# Fitting a helical minibinder to an Lrp/AsnC family regulator

The target, an Lrp/AsnC family transcriptional regulator from the TACK group (possibly just one domain of it): MTLALACLLAVVEHRRSMDVMKALRSMPEVKDVFMVFGQYDIVVFLEADDYAELTAVSAEINGICGIRKTETLVAG

The starting minibinder, 70 residues long: MKEAELAILRQLFEYFRRFLRAISKGDYEEAIEFYSQFSEVAKAIASFPAAKKLARAFEDIFESMMEEQQ

Structure prediction before any mutation:
Amino acid sequence: MTLALACLLAVVEHRRSMDVMKALRSMPEVKDVFMVFGQYDIVVFLEADDYAELTAVSAEINGICGIRKTETLVAG
Amino acid sequence: MKEAELAILRQLFEYFRRFLRAISKGDYEEAIEFYSQFSEVAKAIASFPAAKKLARAFEDIFESMMEEQQ
């Protein structure tokens, strides 16, 4: 059974970036997280049992204090 | 058709992930190799909206991170 995968791109308040990273690393659906340069500040790799869970996790991430916006790219 | 395209898109995600991990370790030669591999595979499915968005995001990050090294 193939897990649902997504790549989430986030813009964050720079003064809160480490708190956002810590919150992301505590989530079981987050397989990896990286700070980057460019239009986005953080790239998150998500894995869940199905796409409904990916949607719920994306919404949860978008509500983290310090995140200004997200864009989720789903493989599937 | 969708299964083959899904497999390719998952491969693109993996190349992007490996690129970012190589950058985090300071291995810029390895990072460039993964970007090159991503670019070659991405050409094969350039018409998919998700692949287009991923390629644009990856290119922006690649250029920004590589320019920081100059």

The site was a largely hydrophobic face of the target's strands, including L5, C7, F34, V43, F45 and L73, along with the acidic D32 and E71. It extended to the target's V36–Y40 loop and its tail at A75 and G76. Binder helix 1 laid F13, F16 and L20 on the strands and paired R17 and R21 with target D32, while helix 3 ran from target L73 to the loop.

All structures and binding effects described here came from computation, not measurement. Each trial made two replacements in the template, meaning the best design up to that point.

## Polar contacts around the hydrophobic face

Trial 1 made R10→E/I61→V, and the predicted outcome was a loss of affinity. In helix 1, R10 had donated a hydrogen bond to the backbone of target L3. Glutamate still lay against target L5 but, lacking a side-chain donor, did not keep that bond. In helix 3, the smaller V61 retained the contact with target V36. The missing bond was a plausible cause, though the trimmed side chain could also have mattered.

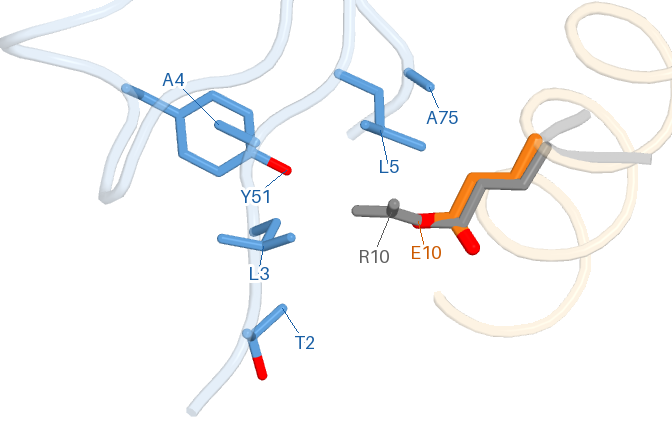
R10→E near target L3, L5 and Y51, with the old side chain in gray, the new one in orange and target residues in blue. Each close-up shows one of several predicted models, with close polar atoms joined by dashes; the text counts only contacts that most of the models share.

Trial 2, E63→D/M65→E in helix 3, was computed to stabilize binding. M65 had rested on target V36 and F37. Glutamate gave up the former but stayed against F37 and hydrogen-bonded to its backbone, and binder F13 picked up target V74. Position 63 had no lasting contact before or after. Loops often leave backbone groups free for a polar partner, which may explain the gain. Both replacements entered the template.

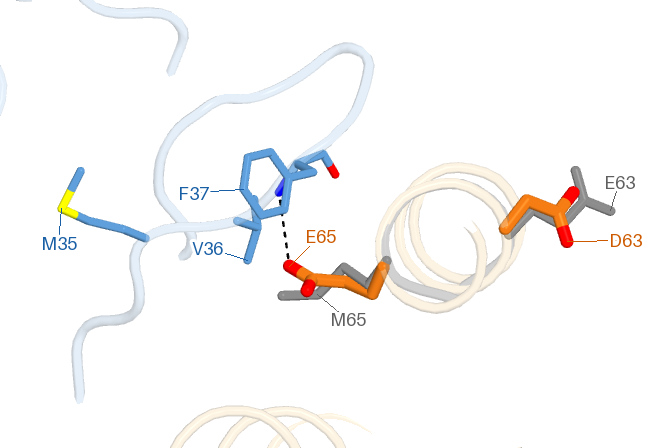
M65→E and E63→D, with target M35, V36 and F37.

In trial 3, E3→P/K53→E yielded a binder predicted to grip the target more firmly, and it became the template. The contacts did not explain this. In helix 3, K53 had formed a salt bridge with target E71, whereas E53 put a like charge beside it while still touching target L73. Position 3, at the start of helix 1, made no steady contact either way. Binder L6 also lost target A75, and binder F13 lost target L5 and V74.

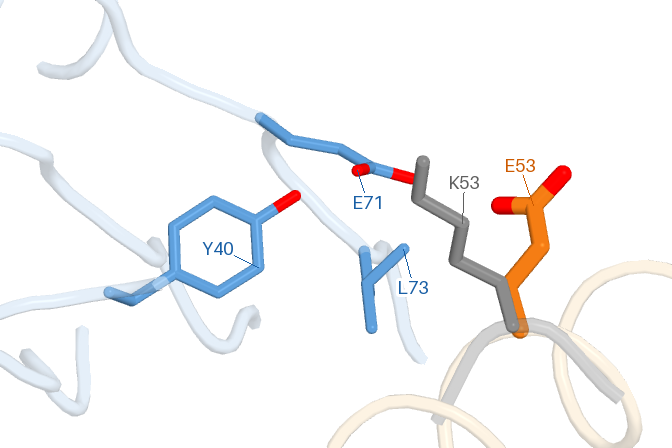
K53→E beside target Y40, E71 and L73.

## Side chains facing the strands

Trial 4, A50→I/A57→I, left the design a stronger binder in the prediction. These helix 3 alanines had only grazed the target, at V74 and L9 respectively. I50 now reached target L73 and V74, I57 settled on target L9 and Y40, and binder L6 met target A75 and G76. The larger hydrophobic side chains probably filled space that methyl groups could not, although their shares of the gain were unknown. Both were carried forward.

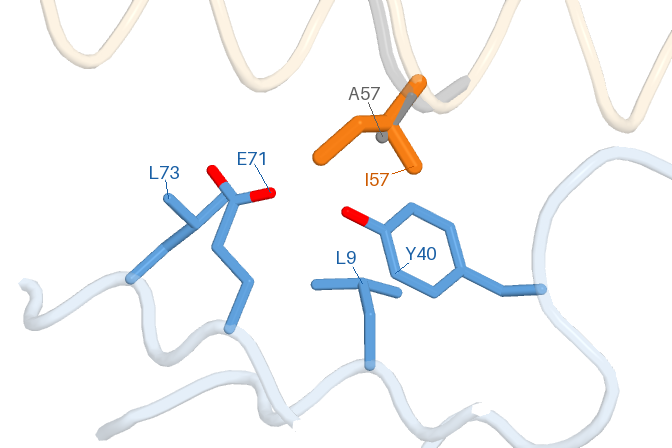
A57→I among target L9, Y40, E71 and L73.

After L20→M/I50→G in trial 5, the modelled affinity was far lower. In helix 1, L20 had nestled among target F34, V36, V43 and F45, and methionine missed V43. Glycine, with no side chain, gave up target L73 and V74 and may also have loosened helix 3. Among other shifts, binder D60 lost its hydrogen bond to the backbone of target Q39. Poorer packing on both helices was a likely reason for the drop.

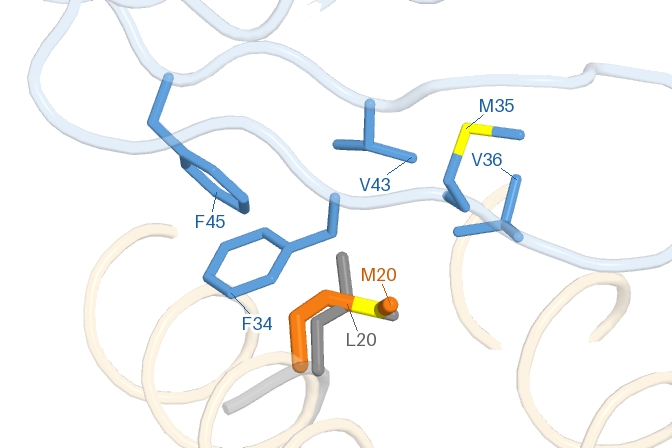
L20→M with target F34, V36, V43 and F45.

For trial 6, L20→V/L54→F, the prediction was a loss of affinity. The shorter valine held on to target F34 and F45 but fell short of V36 and V43. In helix 3, F54 touched target L73 just as leucine had, finding no new partner for its ring. Binder L6 also left the target's tail. Together with trial 5, this suggested that leucine's shape mattered at position 20, beyond its hydrophobicity.

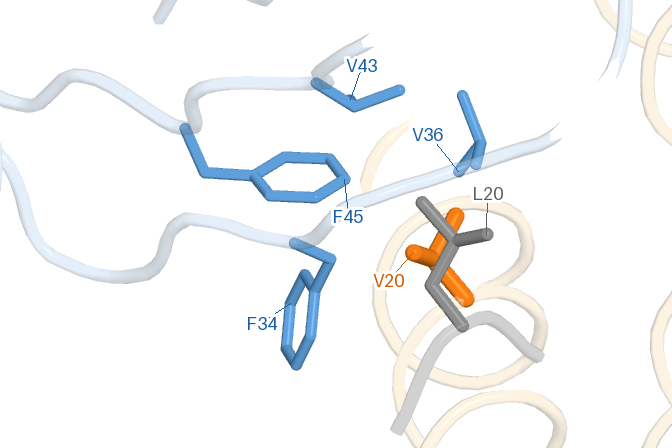
L20→V with target F34, V36, V43 and F45.

## The target's tail and loop

Trial 7, L9→F/E68→D, was predicted to destabilize binding. Binder position 9, in helix 1, still lay on target A75, and position 68, near the end of helix 3, still lay on target F37. Elsewhere, binder L6 lost target G76 while binder F13 gained target L5. These small shifts offered no clear explanation.

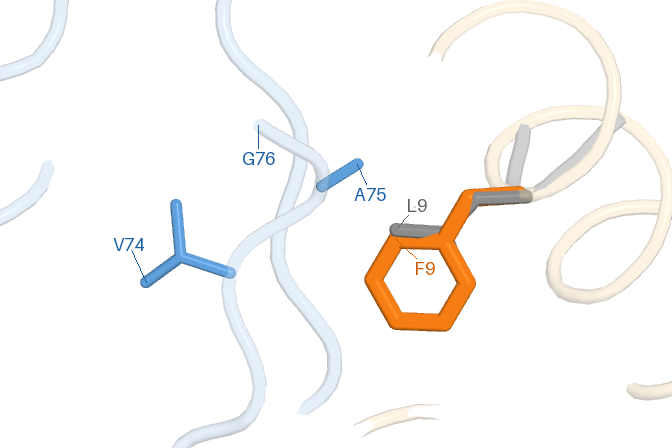
Binder L9→F beside target V74, A75 and G76.

In trial 8, L6→K/E68→A gave a binder expected to hold on about as firmly as the template, which stayed unchanged. Lysine abandoned the contacts that L6 had made from helix 1 to target A75 and G76, while A68 still touched target F37. A hydrogen bond appeared between binder R56 and target Q39. Either the two original side chains contributed little, or gains and losses cancelled.

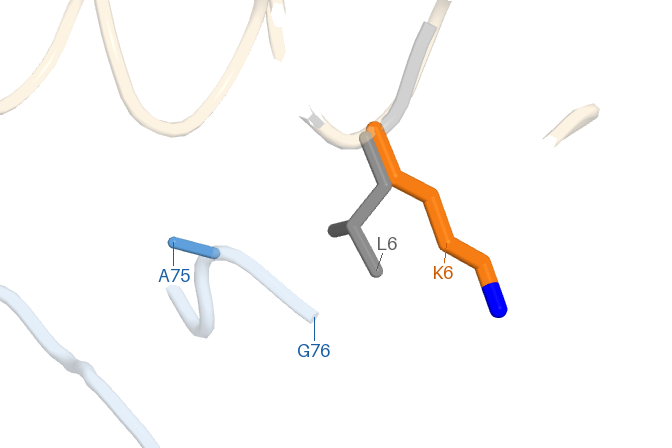
L6→K near target A75 and G76.

## Across the strands to the tail

Trial 9, L20→P/I57→Y, left a far weaker predicted binder. No reliable bound arrangement emerged, so new contacts could not be read. Proline lacks the backbone NH that a helix needs and may have distorted helix 1 where L20 had met target F34, V36, V43 and F45. Tyrosine may also have been too bulky for the place I57 had occupied against target L9 and Y40.

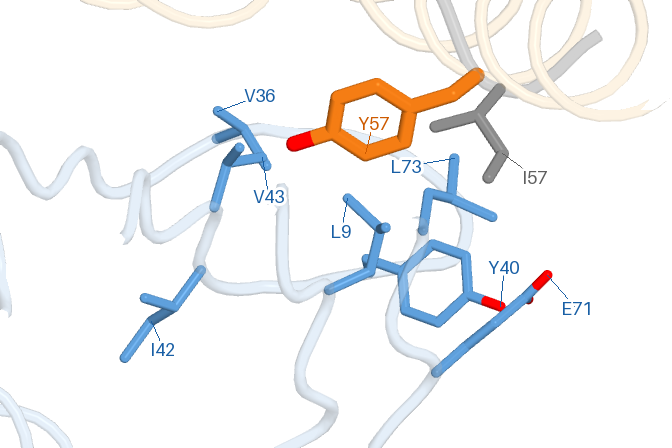
I57→Y laid onto the template's pose, with target L9, V36, Y40, V43 and L73.

After L9→V/I50→Q in trial 10, the computed affinity was lower. Valine preserved the contact with target A75, although binder L6 lost its own. Glutamine only brushed target V74, where isoleucine had covered both L73 and V74. A polar amide was probably a poor match for that hydrophobic patch.

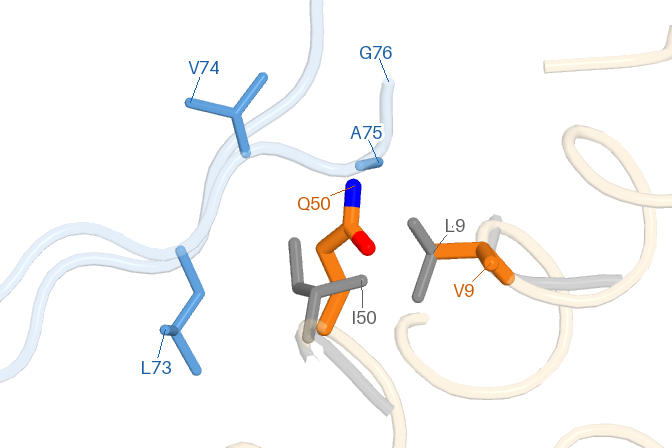
Binder L9→V and I50→Q, with target L73, V74, A75 and G76.

Trial 11 made L9→K/R17→A, with a large predicted loss of affinity. R17 had formed a salt bridge with target D32 and stretched along target F34 and F45. Alanine kept only the F45 contact. Earlier in helix 1, K9 hardly reached target A75, which leucine had sat against. Lost charge pairing and thinner packing could both have contributed.

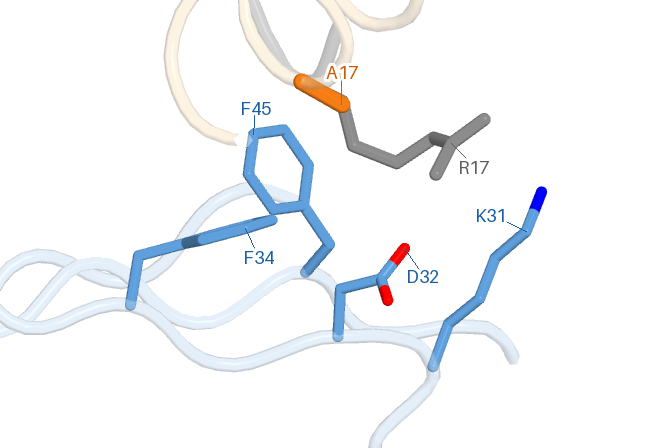
R17→A with target K31, D32, F34 and F45.

Trial 12, F13→V/L20→Y, was modelled as strongly destabilizing for binding, and the binder could not be placed with confidence. In the template, the ring of F13 had spanned target A6, C7, L73 and A75. Valine probably left a gap there, while tyrosine may have crowded the hydrophobic seat of binder L20.

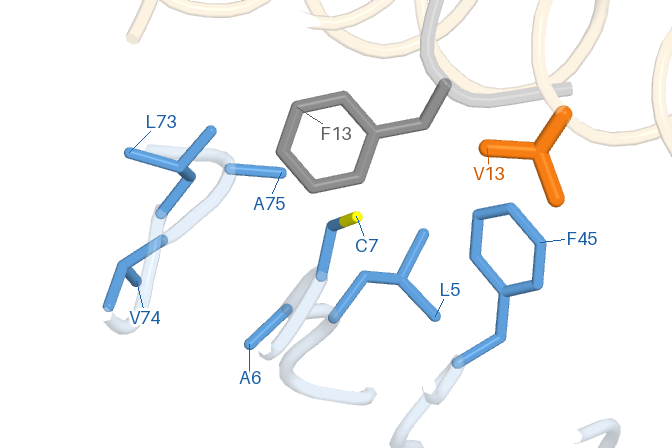
F13→V among target A6, C7, L73 and A75.

In trial 13, L9→S/R10→L produced a binder predicted to grip far less firmly. The template's R10 had hydrogen-bonded to both target Y51 and the backbone of target L3. Leucine could do neither and kept only the packing against target L5. Serine stayed on target A75 and added a hydrogen bond to the backbone of target G76. As in trial 1, the loss pointed toward the arginine's polar contacts, without isolating them.

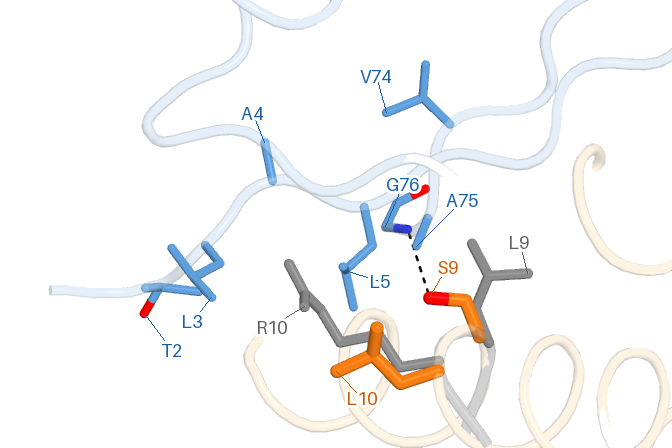
Binder R10→L and L9→S, with target L3, L5, A75 and G76.

Trial 14, I50→R/I61→L, left the design a much weaker binder by computation. Arginine merely skimmed target L73 and V74, where isoleucine had fitted closely. L61 lost the hold that I61 had on target V36 and made only glancing contact with target L9 and V43. Binder L6 also came off the target's tail. Helix 3 seemed to need both hydrophobicity and a particular shape at these positions.

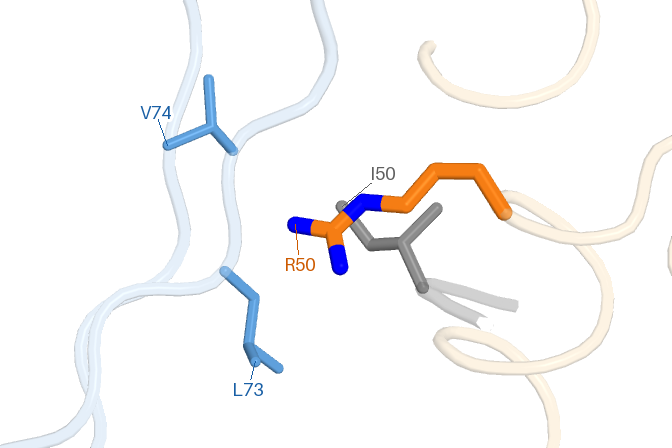
I50→R beside target L73 and V74.

## The hydrophobic centre and its acidic neighbours

After F13→L/I61→E in trial 15, the expected affinity was far lower, and no dependable model of the complex resulted. Leucine may have been too small to replace the ring over target A6, C7, L73 and A75. Glutamate would have put a charge where I61 had met the nonpolar target V36. Either could have undermined the interface.

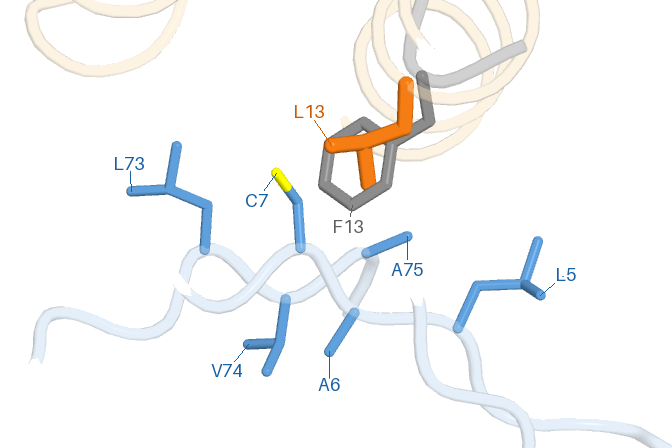
F13→L with target A6, C7, L73 and A75.

For trial 16, R17→Q/E53→K, the prediction was essentially no change in affinity, and the template was kept. Glutamine traded the salt bridge with target D32 for a hydrogen bond, keeping target F45 but losing F34. K53 restored the salt bridge with target E71 and touched target L73. One ion pair may have compensated for the other, or neither may have counted for much.

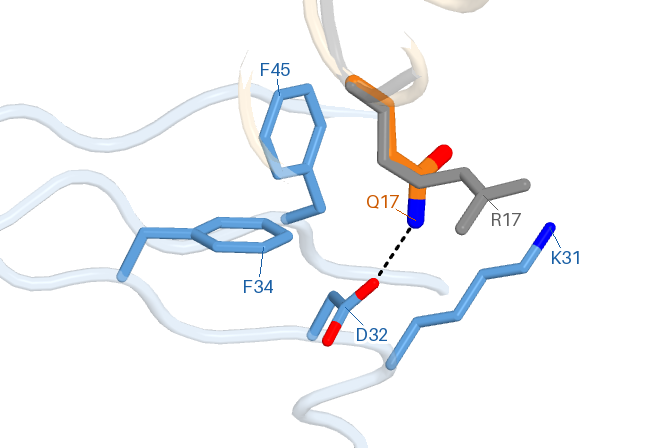
R17→Q with target K31, D32, F34 and F45.

## The whole interface

The best design was the one made in trial 4. It carried E3→P/A50→I/K53→E/A57→I/E63→D/M65→E and was predicted to bind far better than the starting design, with a confidently modelled interface.

Its sequence: MKPAELAILRQLFEYFRRFLRAISKGDYEEAIEFYSQFSEVAKAIASFPIAKELARIFEDIFDSEMEEQQ

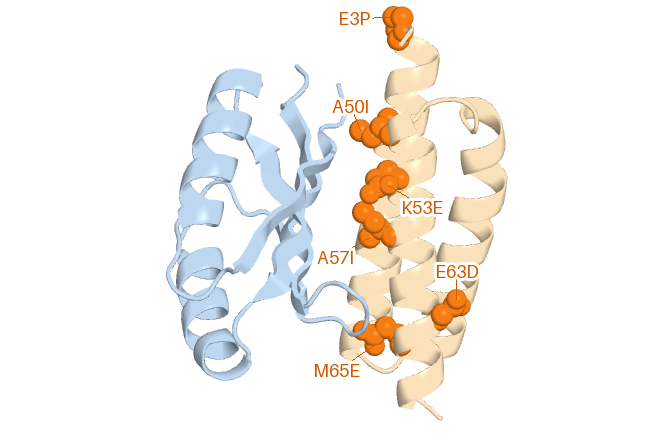
The final complex, with the target in pale blue, the binder in pale orange and side chains that differ from the start as orange spheres.

## What this target wants from a binder

Because replacements came in pairs, preferences at single positions remained inferences. On binder helix 1, the predictions favored an aromatic F13 over target A6 and C7, leucine at 20 among target F34, V36, V43 and F45, and leucine at 9 beside target A75. They also favored hydrogen-bond donors: arginine at 10 for target L3 and Y51, and arginine or possibly glutamine at 17 for target D32. Binder F16 and R21 sat in the interface too but were never varied.

On binder helix 3, the predictions favored isoleucine at 50 for target L73 and V74, at 57 for target L9 and Y40, and at 61 for target V36, plus glutamate at 65 for the backbone of target F37. Binder positions 6 and 68 looked more forgiving, and position 53 showed no clear charge preference.

The designs predicted to fare worse shrank binder F13, reshaped binder L9, L20 or I61, removed the donors at 10 or 17, or put glycine or a polar side chain at 50. Overall, the predictions favored closely fitted hydrophobic side chains across the target's strands, with hydrogen-bonding partners at the edges.